# Fitting a helical minibinder to a bacterial peptidase

The surface covered by this binder is built from helices and neighboring strands of a peptidase from Pseudomonadota, whose sequence here may represent only one domain. Charged side chains lie beside leucines and valines, and the 77-residue minibinder meets them with its first and third helices. All structures and binding effects described here come from computation, and none has been measured.

Target sequence: MLCGAGPAPADEDHLQARALVEAGVILPLERILDQVAAEHPGRVLEVEFEREQGRYVYEIELVDDRGRVWELEYDAENAKLLEKERED

Starting binder sequence: NPESEEERERKARIKAYLYPLINSLEIKFRAAGEKMARELEMVRELRKKVPNADLESLDKIDRSLYKLMLKYMKSQA

Modelled complex:
């Protein structure tokens, strides 16, 4: 039986993101998701907040109307798409 | 125990973050009509809790709104 360590709690990431929105460093998540919906029709499966290479990003998984699963990376400061990658 | 000025300011900042989110979700769920009427009711109940919430309750409200936002996004396409 293999023991796996759990990931950091999602609550800490969300609360960190909220603190950054309050400080004016990043945009609110709902603004990011509105931009995602405008640019990539589909159903969002998961949202993760991360810090990568000195910037704050949201990783968003979504499934499009053809059933393809995509991972999107959005810059949290300006809502610009940084990367789009097929995940399935 | 008495609420510190720092705690009161912290609550105010969190509320200022939460109210626009609540407003946005209420509009979205109302536009979805009967399909998401339960979610509209949940947002309205969460709004009622905000004025008198302590910091822990504000965090719980935030997490509930976050889940509702994701539910909305999962229902679209």
């Amino acid at each position: 039986m293999l023991c796996g360590a759990g990931p950091a709690p999602a609550d800490e990431d969300h609360l960190q993101a909220r603190a950054l929105v309050e400080a004016g460093v990043i945009l609110p998540l709902e603004r990011i998701l509105d931009q995602v919906a405008a640019e990539h029709p589909g159903r969002v499966l998961e949202v993760e907040f991360e810090r990568e290479q000195g910037r704050y990003v949201y990783e968003i998984e979504l499934v499009d109307d053809r059933g393809r699963v995509w991972e999107l990376e959005y810059d949290a400061e300006n809502a610009k798409l940084l990367e789009k990658e097929r995940e399935d | 125990n008495p609420e510190s000025e720092e705690e009161r300011e912290r609550k105010a900042r969190i509320k200022a973050y939460l109210y626009p989110l609540i407003n946005s979700l209420e509009i979205k769920f109302r536009a979805a009509g009967e399909k998401m009427a339960r979610e509209l009711e949940m947002v309205r109940e969460l709004r009622k809790k905000v004025p008198n919430a302590d910091l822990e309750s504000l965090d719980k409200i935030d997490r509930s709104l976050y889940k509702l936002m994701l539910k909305y996004m999962k229902s679209q396409a």

In the starting model, binder helix 1 runs past target R18, V21, E22, E30 and D34. Binder helix 3 reaches from target D11, H14 and R18 across L29, E30 and L33 to the strand residues V44 and V47. Each variant is made from the incumbent, the best design so far, and is compared with it. All changes are to the binder.

## 1. L70→Y

The change L70→Y is expected to hurt binding severely. In the starting design, binder L70 on helix 3 rests against target V47, a simple meeting of aliphatic side chains. With tyrosine there, the binder cannot be placed reliably on the target. A rigid ring tipped with a hydroxyl may be too bulky or too polar for this spot. Leucine stays.

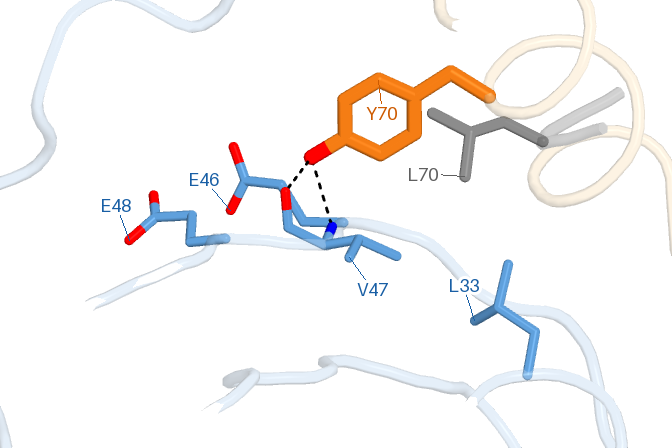
L70→Y near target L33, E46, V47 and E48, with the old side chain in gray, the new one in orange and target residues in blue. The close-ups each come from a single predicted structure, whose polar contacts are dashed; the text follows the consensus of the predictions, so the two can differ.

## 2. R13→K/Y66→W

With R13→K/Y66→W, predicted binding is reduced. Binder R13 on helix 1 has no consistent contact with the target, whereas Y66 on helix 3 lies against target H14 and L29. The variant's placement is uncertain, so its new contacts are unknown. Fitting a larger indole into the tyrosine's space is the more obvious difficulty, but the lysine could also contribute. Neither change is kept.

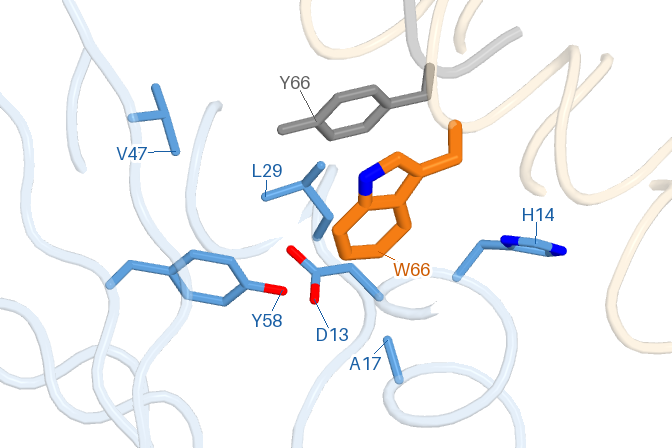
Y66→W among target D13, H14, A17, L29, V47 and Y58.

## 3. Y66→R

The Y66→R variant is predicted to bind much more weakly. It gives up the aromatic ring that covers target H14 and L29, and no dependable binding arrangement emerges. Arginine is long enough to reach, but it is flexible and carries a charge that is costly to bury beside leucine. The site probably suits an uncharged ring of about tyrosine's size, and the starting design remains the incumbent.

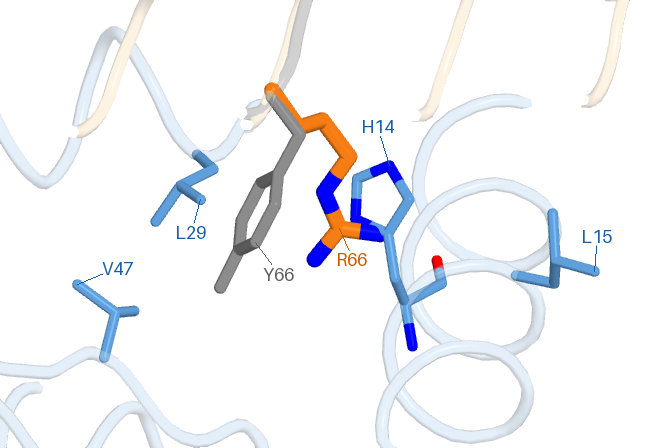
Y66→R laid onto the incumbent's pose, with target H14, L15, L29 and V47.

## 4. M69→E

Replacing methionine in M69→E is computed to be strongly unfavorable. Binder M69, on helix 3, nestles against target L29, E30 and L33. The glutamate variant has no well-defined position on the target. In the original arrangement, its carboxylate would sit beside leucines and near the like charge of target E30, so both lost hydrophobic packing and repulsion are plausible causes. The change is dropped.

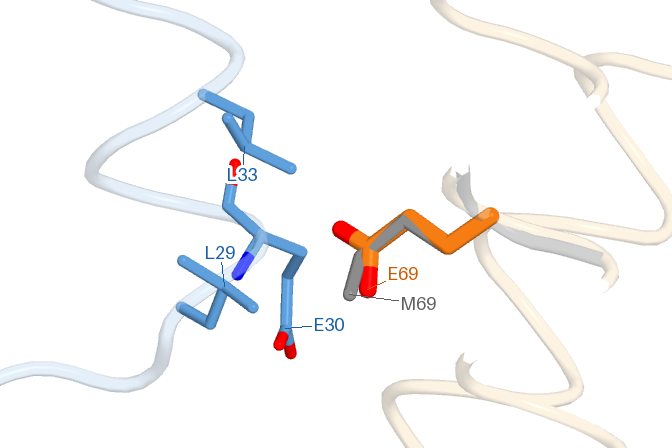
M69→E superimposed on the incumbent's pose beside target L29, E30 and L33.

## 5. D59→F/R63→K

Together, D59→F/R63→K sharply reduce predicted binding. Both positions are on binder helix 3, where D59 forms a salt bridge with target R18, and R63 both leans on target D11 and pairs with its charge. Phenylalanine cannot form a salt bridge, while lysine keeps the positive charge with a different reach. The modelled complex is too uncertain to show what replaces these contacts, and the loss cannot be assigned to either change. Both are discarded.

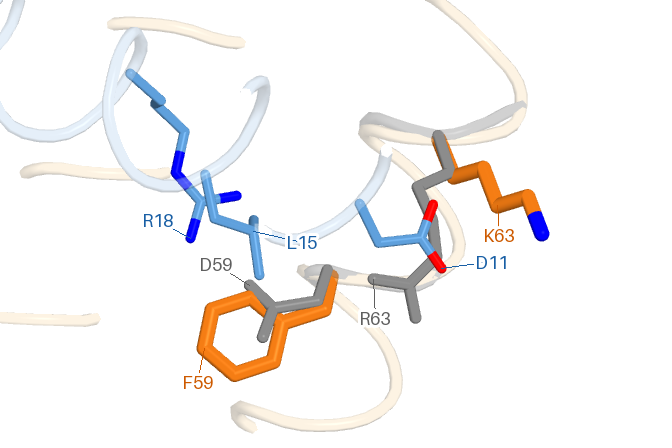
D59→F/R63→K placed on the incumbent's pose, with target D11, L15 and R18.

## 6. Y17→H

Y17→H is expected to do substantial harm. Binder Y17 extends from helix 1 to lie against target R18 and V21, where its ring can cover both the long arginine side chain and the valine methyl groups. The histidine variant yields no trustworthy model of the complex. Its smaller, more polar ring probably covers this surface less well, and tyrosine is retained.

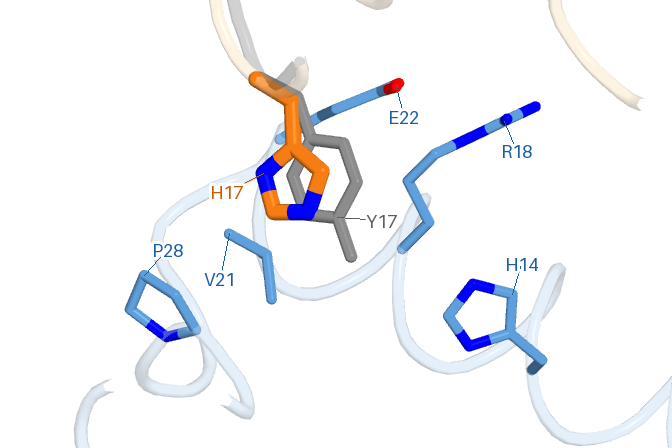
Y17→H overlaid on the incumbent's pose near target H14, R18, V21, E22 and P28.

## 7. Y17→I/D59→G

For Y17→I/D59→G, predicted binding is greatly reduced. The pair removes partners of target R18 from both binder helices: the ring at position 17 and the carboxylate at position 59. Glycine also tends to destabilize a helix. Any of these effects could explain why the variant finds no clear placement, and their shares cannot be separated. The incumbent stands.

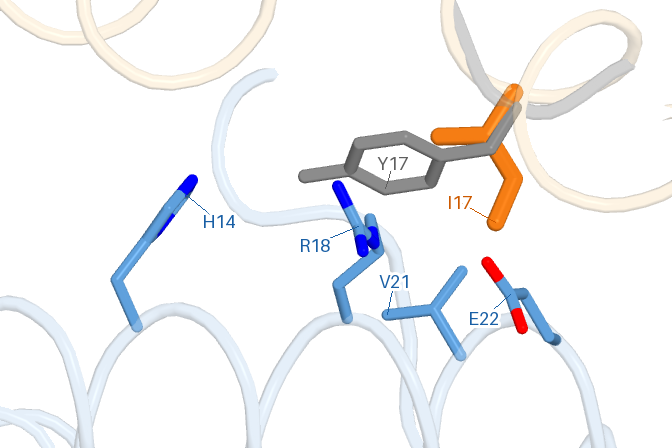
Y17→I from the paired variant, laid onto the incumbent's pose with target H14, R18, V21 and E22.

## 8. K28→M

The variant carrying K28→M is predicted to bind far more weakly. Binder K28 on helix 1 forms a salt bridge with target D34. Methionine has a similar shape but no charge, and with it the binder's position becomes uncertain. This suggests that the positive tip of lysine matters on this acidic stretch of the target. Lysine is kept.

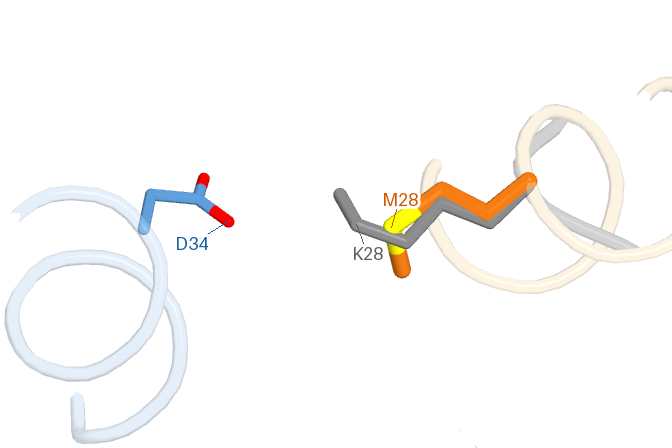
K28→M set on the incumbent's pose beside target D34.

## 9. Q76→L/A77→P

The double change Q76→L/A77→P is computed to be strongly favorable. These residues form the binder's tail beyond helix 3, and originally both just graze target G42 and R43. In the variant, L76 brushes these and also target A37, while P77 lightly touches G42.

Such faint contacts do not readily explain so large a gain. Leucine may offer a better nonpolar surface near target A37, and proline may restrict the tail's motion, but this comparison does not distinguish them. Both changes are carried forward in the new incumbent.

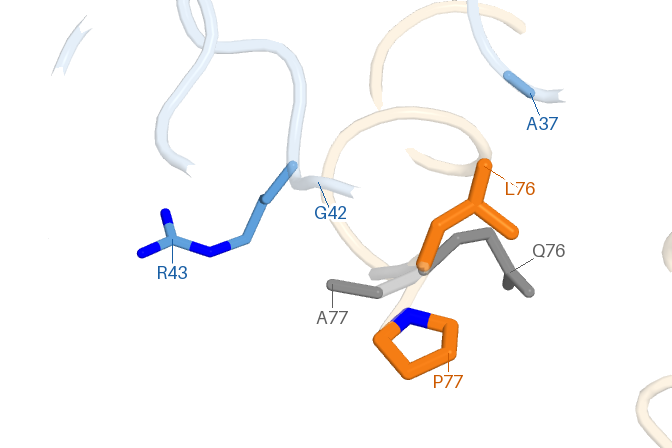
Q76→L/A77→P beside target A37, G42 and R43.

## 10. R63→M

With R63→M, predicted binding is essentially unchanged. In the incumbent, binder R63 rests against target D11. Methionine keeps that contact and adds target H14 and L15, while the neighboring binder D62 ceases to pack against H14. The gains and losses may roughly cancel, and a positive charge at position 63 appears dispensable in this background. With no clear advantage to the change, arginine stays.

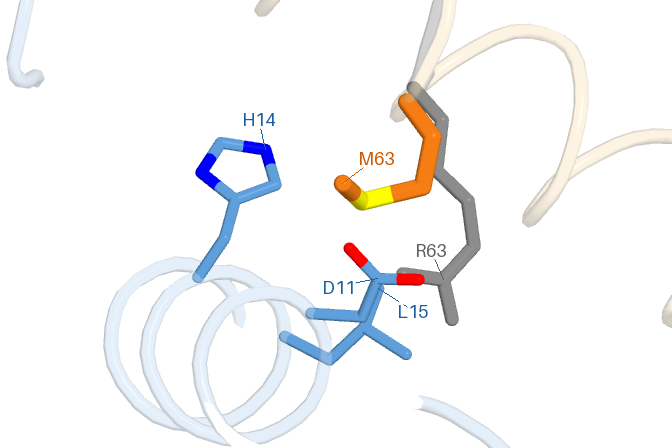
R63→M with target D11, H14 and L15.

## 11. Y17→L

Introducing Y17→L is expected to hurt considerably. Leucine still touches target R18 and V21, as tyrosine does, and it also reaches E22. Elsewhere, binder D62 shifts its packing from target H14 to L15.

The contacts alone do not account for the size of the loss. Since histidine also fares poorly here, neither a ring nor hydrophobicity seems sufficient by itself, and the site may need tyrosine's broad face or its hydroxyl. The incumbent is unchanged.

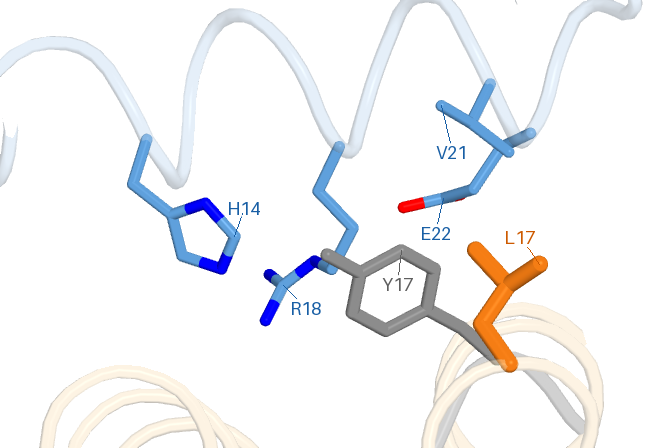
Y17→L next to target H14, R18, V21 and E22.

## 12. L70→M

Predicted binding is improved by L70→M. Methionine lies against target V47 just as leucine does, so the gain is not explained by a new partner. An unbranched, flexible side chain may simply settle more comfortably against the strand. That reading also fits the large predicted loss with the rigid tyrosine in variant 1. M70 joins L76 and P77 in the incumbent.

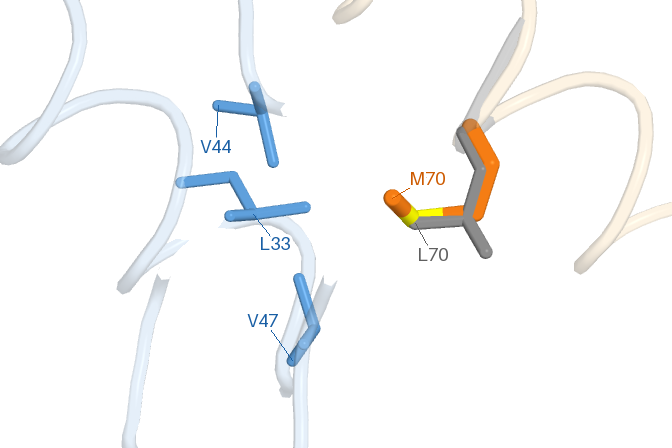
L70→M near target L33, V44 and V47.

## 13. Y17→H/L21→V

The combination Y17→H/L21→V is computed to be highly unfavorable. Binder H17 keeps contact with target R18 but loses target V21. At binder position 21, leucine packs against target E30, whereas the shorter valine hardly reaches it. Binder I14 also loses its contact with target R18.

Helix 1 thus appears to cover less of the target. Histidine alone is already damaging in variant 6, so the separate cost of valine is unknown. Neither change is adopted.

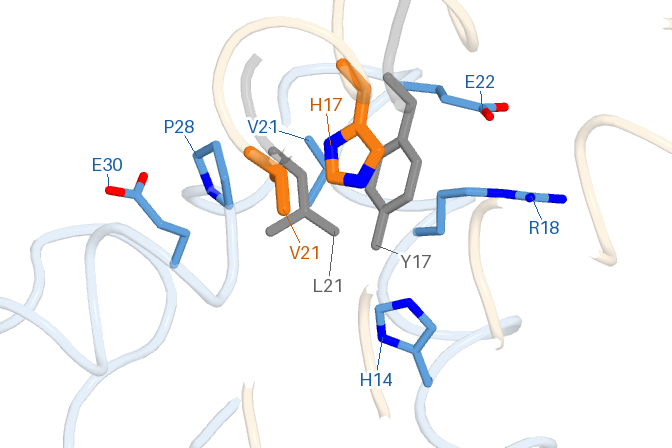
Y17→H/L21→V with target H14, R18, V21, E22, P28 and E30.

## 14. L76→Q

The reversion L76→Q is predicted to weaken binding. Glutamine still skims target G42 and R43, but leucine's light contact with A37 disappears. Because binder P77 remains in place, this variant isolates position 76 and shows that leucine contributes to the predicted benefit of the altered tail, perhaps through its nonpolar contact with A37. Proline's own contribution remains unsettled. L76 is retained.

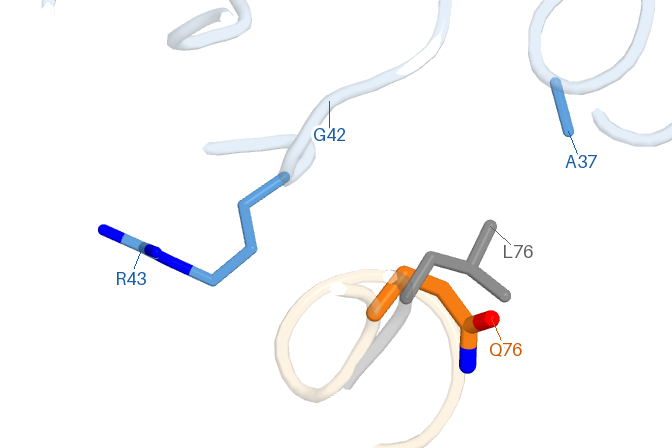
L76→Q beside target A37, G42 and R43.

## 15. D62→L

Predicted binding falls steeply with D62→L. Binder D62, on helix 3, packs against target H14, hydrogen bonds to it and forms a salt bridge with target R18. Leucine can supply neither polar interaction, and the variant has no reliable placement. A purely aliphatic side chain seems a poor partner for this histidine and arginine, so aspartate stays.

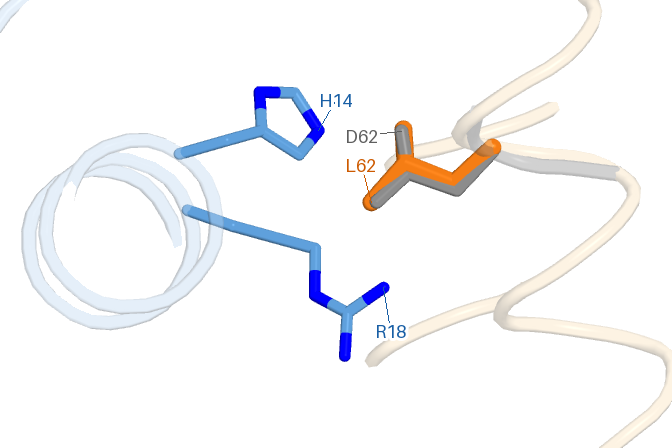
D62→L laid onto the incumbent's pose near target H14 and R18.

## 16. Y17→F/M73→S

The Y17→F/M73→S variant is predicted to bind much less tightly. In the incumbent, binder M73 on helix 3 packs against target L33 and V44, and its backbone hydrogen bonds to the backbone of V44. Serine is too short to fill the same space, while phenylalanine removes the hydroxyl from the ring facing target R18 and V21.

The resulting complex is poorly defined. Lost packing at position 73 is a reasonable explanation, but this pair does not establish whether phenylalanine is tolerated at position 17. Both changes are set aside.

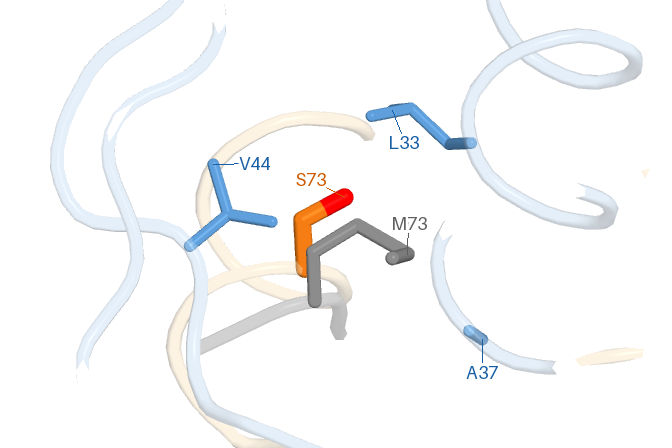
M73→S from the paired variant, with target L33, A37 and V44.

## 17. D62→Y/M73→W

D62→Y/M73→W leaves predicted binding about the same, although the contacts change extensively. Binder Y62 packs against target R18, giving up aspartate's salt bridge and its interactions with H14. Binder W73 keeps methionine's contacts with target L33 and V44, including the backbone hydrogen bond. It also spreads over target E30, D34 and A37 and hydrogen bonds to E30.

Other binder residues adjust. R63 gains packing on target L15 and K74 on target V44, while L76 makes a backbone hydrogen bond to target R43. Meanwhile, binder I14 and Y17 lose target R18, and M69 loses target L33.

A gain around position 73 may offset a loss around position 62, or both changes may be nearly neutral. Aspartate at 62 is evidently replaceable in this combination, perhaps because a ring can lie along arginine better than leucine can. The incumbent stays as it is.

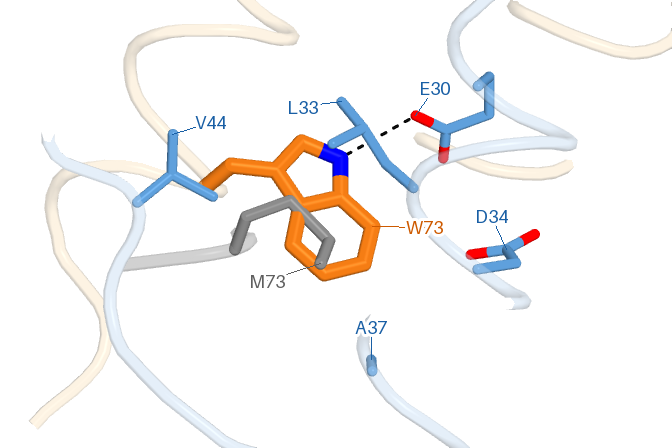
M73→W from the paired variant, among target E30, L33, D34, A37 and V44.

## 18. M73→Y

The single change M73→Y is expected to help binding. Tyrosine preserves the packing against target L33 and V44 and the backbone hydrogen bond with V44. It adds packing against target D34 and hydrogen bonds to both D34 and the backbone of target E30. Binder M69 loses its contact with target L33, as it does in the W73 variant.

The ring appears to cover the hydrophobic patch while its hydroxyl finds polar partners at the rim, which methionine cannot do as well. Y73 is carried forward.

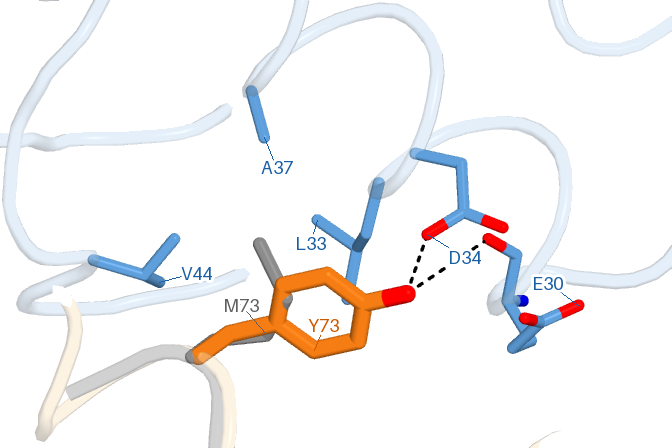
M73→Y among target E30, L33, D34, A37 and V44.

## The resulting design and what the target favors

The best design overall carries L70→M/M73→Y/Q76→L/A77→P. It is predicted to bind much more tightly than the starting design, and its interface is modelled with confidence.

Final binder sequence: NPESEEERERKARIKAYLYPLINSLEIKFRAAGEKMARELEMVRELRKKVPNADLESLDKIDRSLYKLMMKYYKSLP

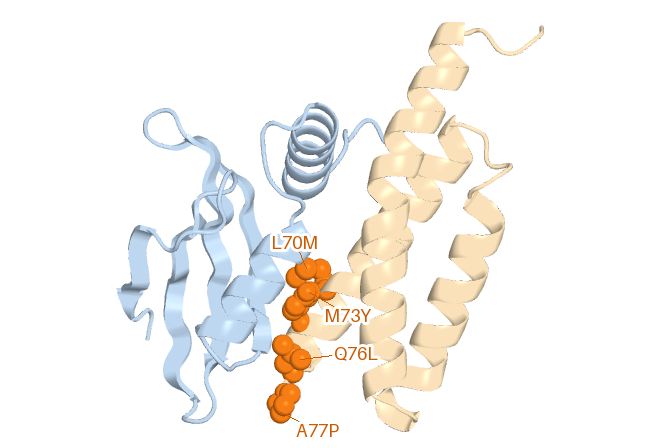
The final complex, with the target in pale blue, the binder in pale orange and the side chains that differ from the start as orange spheres.

The predictions favor uncharged side chains of the right shape along binder helix 3: tyrosine at 66 against target H14 and L29, methionine at 69 against L29 and E30, and flexible methionine at 70 against V47. Position 73 suits a tyrosine that covers target L33 and V44 while hydrogen bonding to E30 and D34. In the tail, leucine at 76 is preferred to glutamine, with proline at 77 kept alongside it.

Around this core, the predictions favor tyrosine at binder position 17 over target R18 and V21, aspartate at 62 beside target H14 and R18, and lysine at 28, which pairs with both target E30 and D34 in the final model. Binder D59 and R10 form salt bridges with target R18 and E22, respectively, and binder L21 and S24 contact target E30, though none of these is tested alone. Position 63 accepts either arginine or methionine.

The changes to avoid, according to the predictions, are arginine at 66, glutamate at 69, tyrosine at 70, histidine or leucine at 17, and nonpolar replacements such as methionine at 28 or leucine at 62.